# Designing a minibinder for a Pseudoalteromonas LexA family protein

The surface this binder covers has an exposed strand edge, hydrophobic side chains on either side of it, and a rim of polar loops. It belongs to a LexA family protein from Pseudoalteromonas, and the sequence shown may be a single domain. The 65-residue binder pairs its first strand with that edge and lays a helix alongside.

Target sequence: MITSNIDMITEFKSLGKTLDELFFDQDCCFVGQVSGESMVDAGIFPGNVLIINRRLKPVHMDIIVCVFNGQFICKYIDLKNNQLISANDKYKPVKITEHDEFSLEGVVANSLNFFRKPVGLAG

Starting binder: MDDDDDFVDIIAIFERKRDENGREYRELTVFDPKKGRPLYSARFPADISFAELLLEFLRFYFRRR

Predicted complex (target, then binder):
């Protein structure tokens, strides 16, 4: 019996472009620093730097940054139940009601966790 | 108002603006949303990339330590 093939890299290829060009939407992103623990089960830890894309249309359970009652917060967006969900069992879902101020500012594309200072900043 | 652990407490925005001669540039503005004024602002050539702007923010970010 021939074992089923798992598709492997059939051709090793240089990217030909910088990671910047490949991974970032150059004009539609902003950056935010996280101060809390409500998203740790999503891999977003205190002190992480979020890259937030304003151009992406949110889909159900995207990680977003929003202004909620005057505060910038980072949560899952439950589009089906119109609520904000933390990635942490200690935090309960929060319904978005007609009396709340809510503005979705963008979809979180990346979270950067720096274990060491980037080499490019050594000067 | 809830002061728990879910805040985004430093925001950096990257805007395209025009100077008095109509020439385009990029402006980095860093602010704390809870305060009424920017913490840091700087201008860069219009062709600066996002990664270069992010690196400039990270210079500010690591200096706060």
């Amino acid at each position: 019996m021939i074992t089923s093939n798992i598709d492997m890299i059939t051709e090793f290829k240089s990217l030909g472009k910088t990671l910047d060009e490949l991974f970032f939407d150059q004009d539609c992103c902003f950056v935010g620093q996280v101060s809390g623990e409500s998203m740790v089960d999503a891999g977003i830890f205190p002190g992480n730097v979020l890259i937030i894309n304003r151009r992406l249309k949110p889909v159900h359970m995207d990680i977003i940054v929003c202004v909620f009652n005057g505060q910038f917060i980072c949560k899952y967006i439950d589009l089906k139940n119109n609520q904000l969900i933390s990635a942490n069992d200690k935090y309960k879902p929060v319904k978005i009601t007609e009396h709340d101020e809510f503005s979705l500012e963008g979809v979180v594309a990346n979270s950067l966790n720096f274990f060491r200072k980037p080499v490019g900043l050594a000067g | 108002m809830d002061d728990d652990d879910d805040f985004v407490d430093i925001i950096a925005i990257f805007e395209r603006k025009r100077d008095e001669n109509g020439r385009e540039y990029r402006e980095l503005t860093v602010f704390d949303p809870k305060k009424g004024r920017p913490l840091y602002s700087a201008r860069f050539p219009a062709d600066i990339s996002f990664a270069e702007l992010l690196l400039e923010f990270l210079r500010f970010y690591f200096r706060r330590r």

All structures here are computed, and every change in binding is a prediction rather than a measurement. Each variant is built on, and compared with, the best design so far, called the working design. Substitutions are always in the binder.

## The helix and the paired strand

The first variant combines L55D, F57W and L58I in the helix. The original L55 touches target L121, F57 rests on target V31 and V49, and L58 meets target F114 and L121. The result is a large predicted loss, with no reliable placement of the binder. A charge against a hydrophobic patch, a larger ring and a beta-branched helix residue could each contribute.

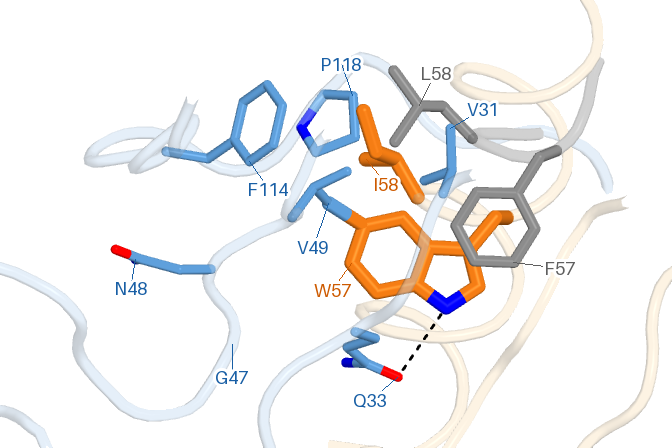
F57W and L58I near target V31, V49 and F114, with old side chains in gray, new ones in orange and target residues in blue. The close-ups each come from a single predicted structure, whose polar contacts are dashed; only those that persist from model to model count as bonds in the text.

Next come A12V, F50A and L58P. Binder A12 pairs its backbone with target V31, F50 nestles among target F24, Q26, C29, V31 and I51, and L58 lies against target F114 and L121. Again the predicted loss is large and the binding position uncertain. Alanine probably leaves the ring's space empty, and proline tends to break helices.

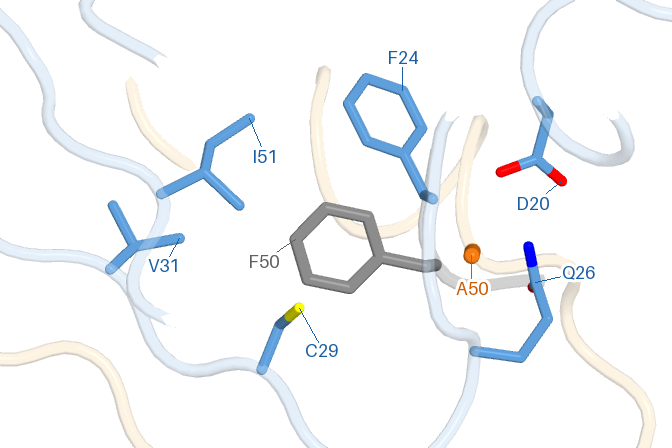
F50A, overlaid on the working design's pose, among target F24, Q26, C29, V31 and I51.

Another variant joins A12V with F14Q and R59T. Binder A12 and F14 both contact target V31, through backbone and ring respectively, while R59 leans on target L121. A large predicted loss follows, with no dependable model of the complex. Valine may crowd the strand, or glutamine may cover V31 poorly; the effects cannot be separated.

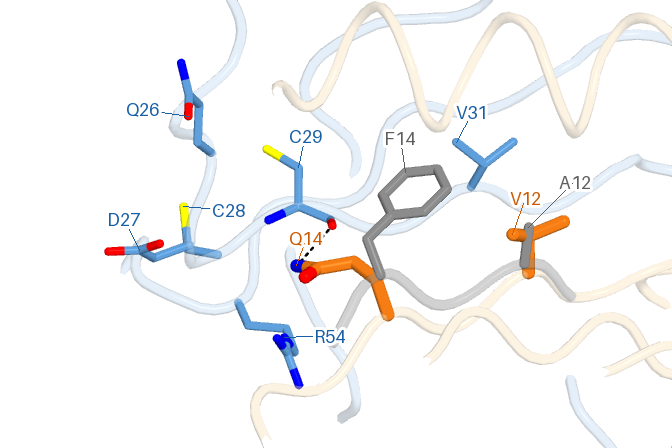
F14Q and A12V beside target D27, C29 and V31.

## The N-terminal loop and the edges of the site

F7E replaces a loop phenylalanine that touches target Q71 and hydrogen-bonds through its backbone to target S35. This brings a predicted gain, and F7E enters the working design. The glutamate forms a salt bridge with target K75, hydrogen-bonds to target S38 and adds a backbone bond to target F72. An acid appears to suit this polar, lysine-bearing corner better than a ring.

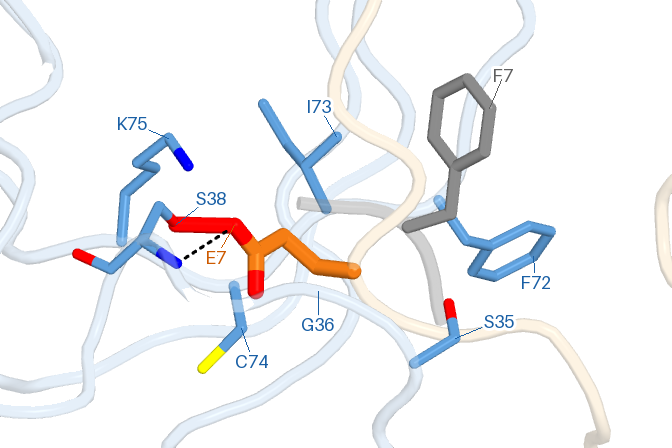
F7E with target S35, S38, F72 and K75.

D9T, S49T and F62L are tried together. Binder D9 pairs with target Q33 and touches S35, binder S49 hydrogen-bonds to target D20, and F62 spreads over target F114, K117, P118 and L121. The combination gives a predicted loss. T9 keeps the aspartate's contacts, but T49 gives up the hydrogen bond and L62 reaches only target L121. Either lapse might matter.

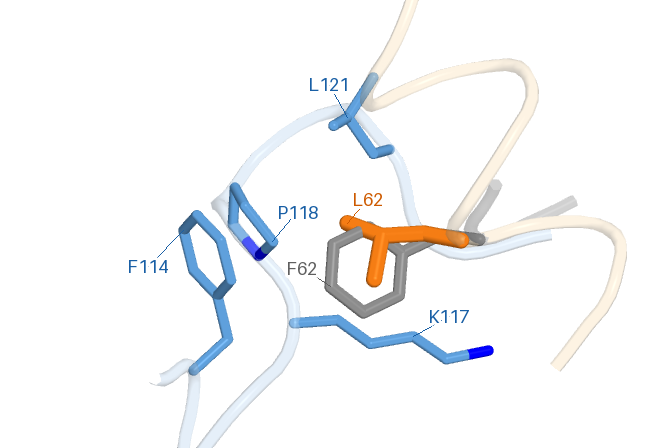
F62L facing target F114, K117, P118 and L121.

The next variant makes I10Y, I13Y and S49T. Binder I10 pairs with and lies against target Q33, I13 only grazes target F30, and S49 bonds to target D20. Here too there is a predicted loss. Y10 and T49 preserve the old contacts, and Y13 settles against target F30 and R54. However, binder E7 loses hold of target G36 and S38, so a shifted loop may be involved.

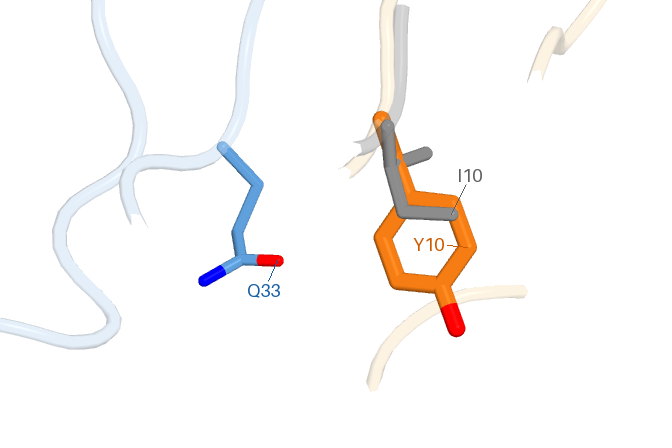
I10Y next to target Q33.

I11A, F14Y and F50V alter hydrophobic contacts: binder I11 with target F30 and F72, F14 with target V31, and F50 with the hollow around target F24 and I51. The predicted loss is large, and no convincing complex emerges. Shrinking positions 11 and 50 plausibly removes too much packing, although the added hydroxyl at 14 could also interfere.

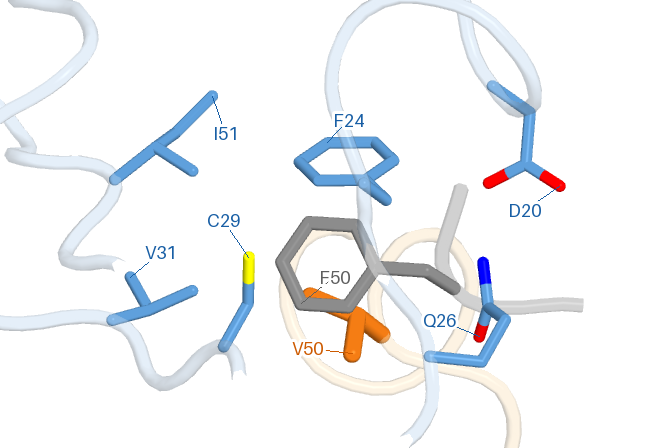
F50V among target F24, Q26, C29, V31 and I51.

I10Y now appears alone, replacing the isoleucine beside target Q33. It produces a predicted loss. Tyrosine makes the same contacts, while binder E7 again lets go of target G36 and S38. The substitution can therefore account for the earlier loss with I13Y and S49T, perhaps by disturbing the loop in this particular design.

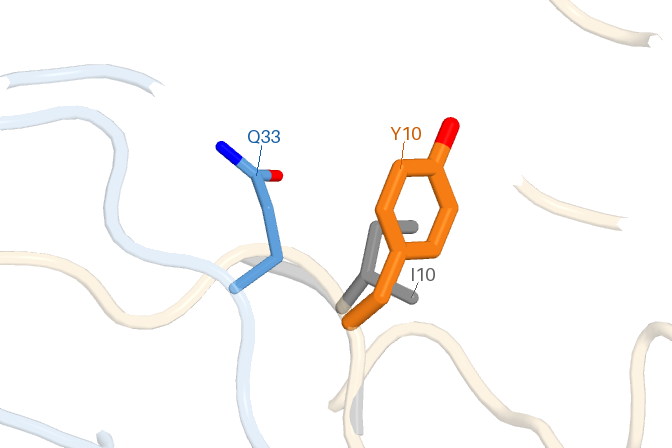
I10Y on its own, beside target Q33.

## The pocket beside the strand and the helix face

V8F, D9T, I11M and A51S come as a set. Binder V8 touches target G32 and F72, D9 pairs with target Q33, I11 lies on target F30 and F72, and A51 meets target D20. A predicted gain results, and the whole set is carried forward.

F8 reaches into a pocket lined by target V34, L50, V65, F72, I73 and C74. T9 keeps the strand pairing, M11 extends to target G32, and the S51 hydroxyl bonds to target D20. Better filling of the pocket is an attractive explanation, but no substitution is tested alone.

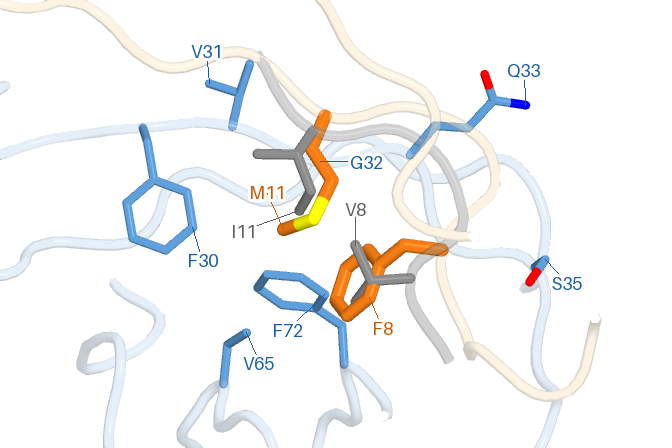
V8F and I11M near target F30, G32, V65 and F72.

F57P changes the helix residue that covers target V31 and V49. On its own it causes a large predicted loss. Proline makes no lasting contact with the target, and binder F50 and Y61 lose hydrogen bonds. Removing the ring and distorting the helix probably both contribute.

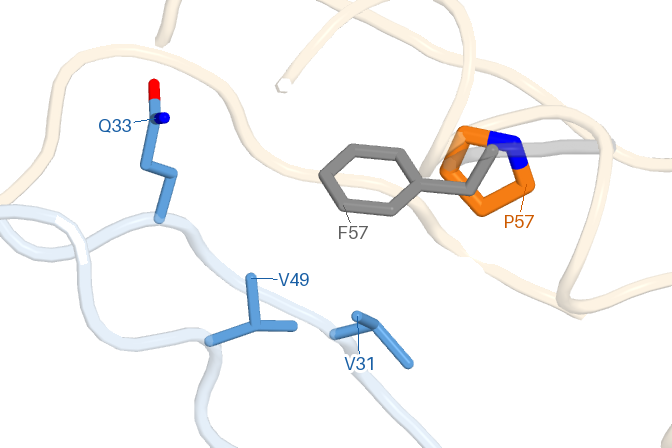
F57P near target V31, Q33 and V49.

T9E, L55W, F57L and R59L are then combined. Binder T9 pairs with and touches target Q33, L55 and R59 flank target L121, and F57 spans target V31 and V49. The outcome is a large predicted loss. E9 retains only the backbone pairing, while W55 and L59 still touch L121. L57 keeps V31, but both it and binder Y61 lose V49. Every replacement of F57 accompanies a large loss, suggesting that phenylalanine fits especially well, though only proline is isolated.

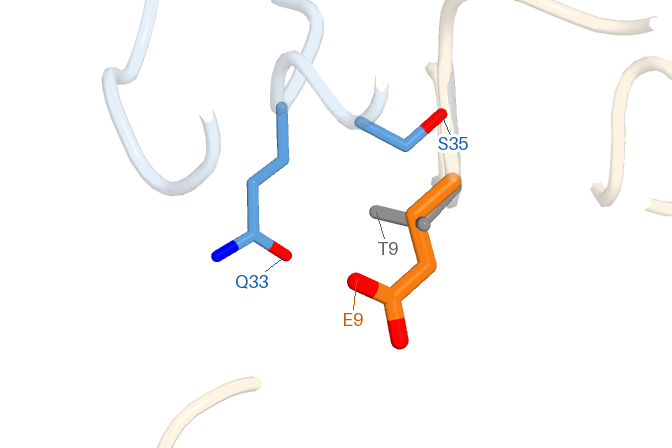
T9E beside target Q33 and S35.

Now I13Y is joined by Y61L and R65Q. Binder I13 skims target F30, Y61 lies on target Q33 and V49 and bonds to the G47 backbone, and R65 has no stable partner. Together they yield a predicted gain and join the working design. Y13 rests against target F30 and R54, L61 keeps only Q33, and Q65 brushes target Q33 and K117. Binder L54 and L58 pick up target L112 and L121, respectively. The new ring or a better-seated helix could be responsible.

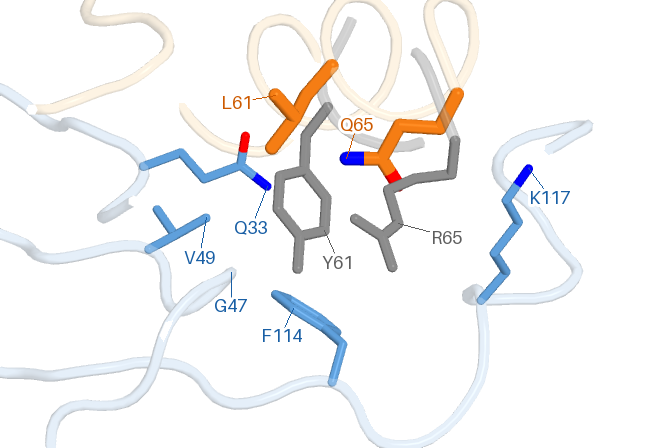
Y61L and R65Q near target Q33, G47, V49 and K117.

## Outer loops, strands and the helix end

R37E reverses the charge of a loop residue with no persistent target contact. Predicted binding is essentially unchanged, and the working design stays. The glutamate also finds no partner, presumably because it is too far from the target.

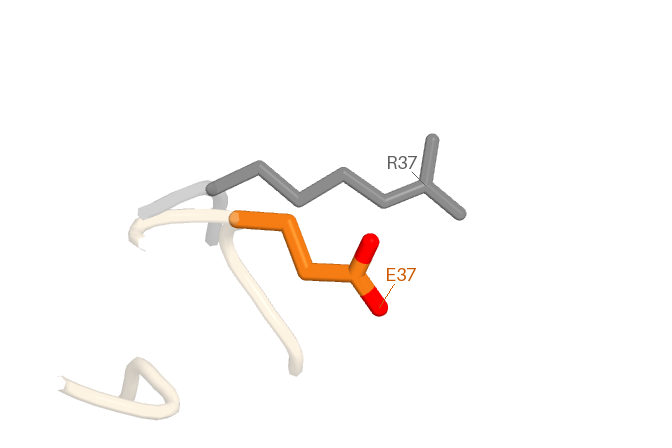
R37E, with no target residue close enough to be drawn.

I10Y, S49T and F62L return in a new combination. Binder I10 now contributes only backbone pairing with target Q33, S49 bonds to target D20, and F62 covers target F114, K117, P118 and L121. There is no clear predicted change, and nothing is adopted. Y10 keeps the pairing, T49 touches D20 without the bond, and L62 holds only L121. Each substitution appeared in an earlier loss, so their cost seems to depend on the rest of the design.

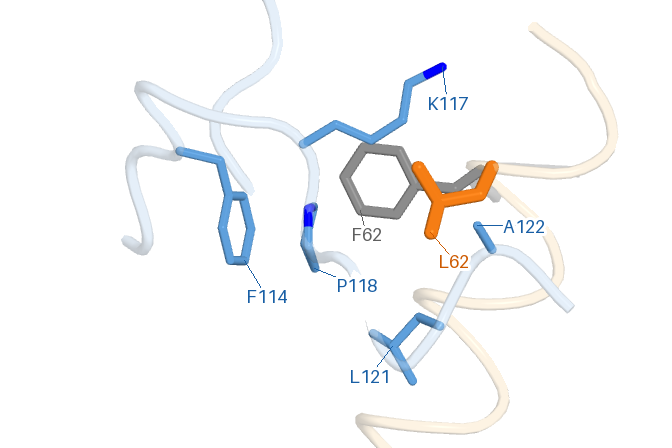
F62L near target F114, K117, P118, L121 and A122.

I10Y and S49T are next paired with F31I. The old residues 10 and 49 bond to target Q33 and D20, and binder F31 touches target F72. Predicted binding again holds about level, leaving the working design in place. Y10 and T49 keep those bonds, while I31 loses contact. That ring may be dispensable, or new contacts from binder D5 and D6 to target Q71 and F72 may compensate.

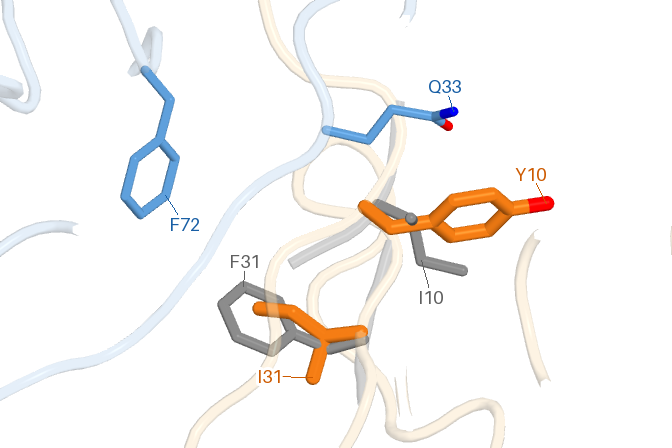
I10Y and F31I with target Q33 and F72.

L61F puts a ring where leucine touches target Q33. The result is a predicted loss, even though phenylalanine reaches both Q33 and V49. The contacts do not explain this, though a smaller side chain may let the helix sit more comfortably.

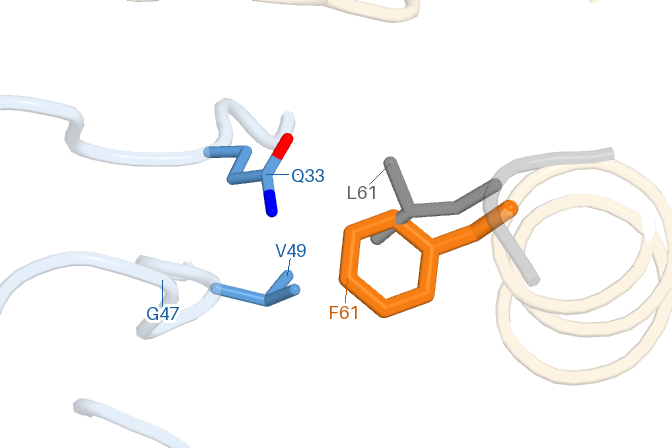
L61F near target Q33, G47 and V49.

## What the surface asks of a binder

The best design overall carries F7E, V8F, D9T, I11M, I13Y, A51S, Y61L and R65Q. It shows a large predicted gain over the start, and its interface is modelled with confidence.

Final binder: MDDDDDEFTIMAYFERKRDENGREYRELTVFDPKKGRPLYSARFPADISFSELLLEFLRFLFRRQ

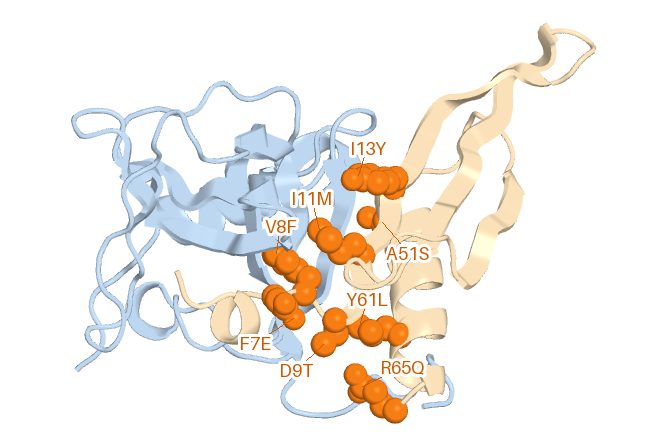
The final complex, with the target in pale blue, the binder in pale orange and side chains that differ from the start as orange spheres.

The predictions favor a binder strand, residues 9 to 12, paired with target V31 and Q33, and an acid at binder position 7 near target S38 and K75. The favored design also places F8 in the pocket around target V65, M11 and Y13 against target F30, and small hydroxyl side chains at 49 and 51 by target D20. Of these side chains, only the acid's benefit is shown in isolation.

Hydrophobic packing appears to carry much of the rest: binder F14 on target V31, F50 by target F24 and I51, F57 over target V31 and V49, and L55 and L58 toward target L121. The predictions prefer leucine to phenylalanine at 61, and find no advantage in tyrosine at 10, leucine at 62 or a charge reversal at 37. They argue against proline in the helix and, less directly, against enlarging A12, shrinking residues 11 and 50, or putting an acid on the helix's hydrophobic face.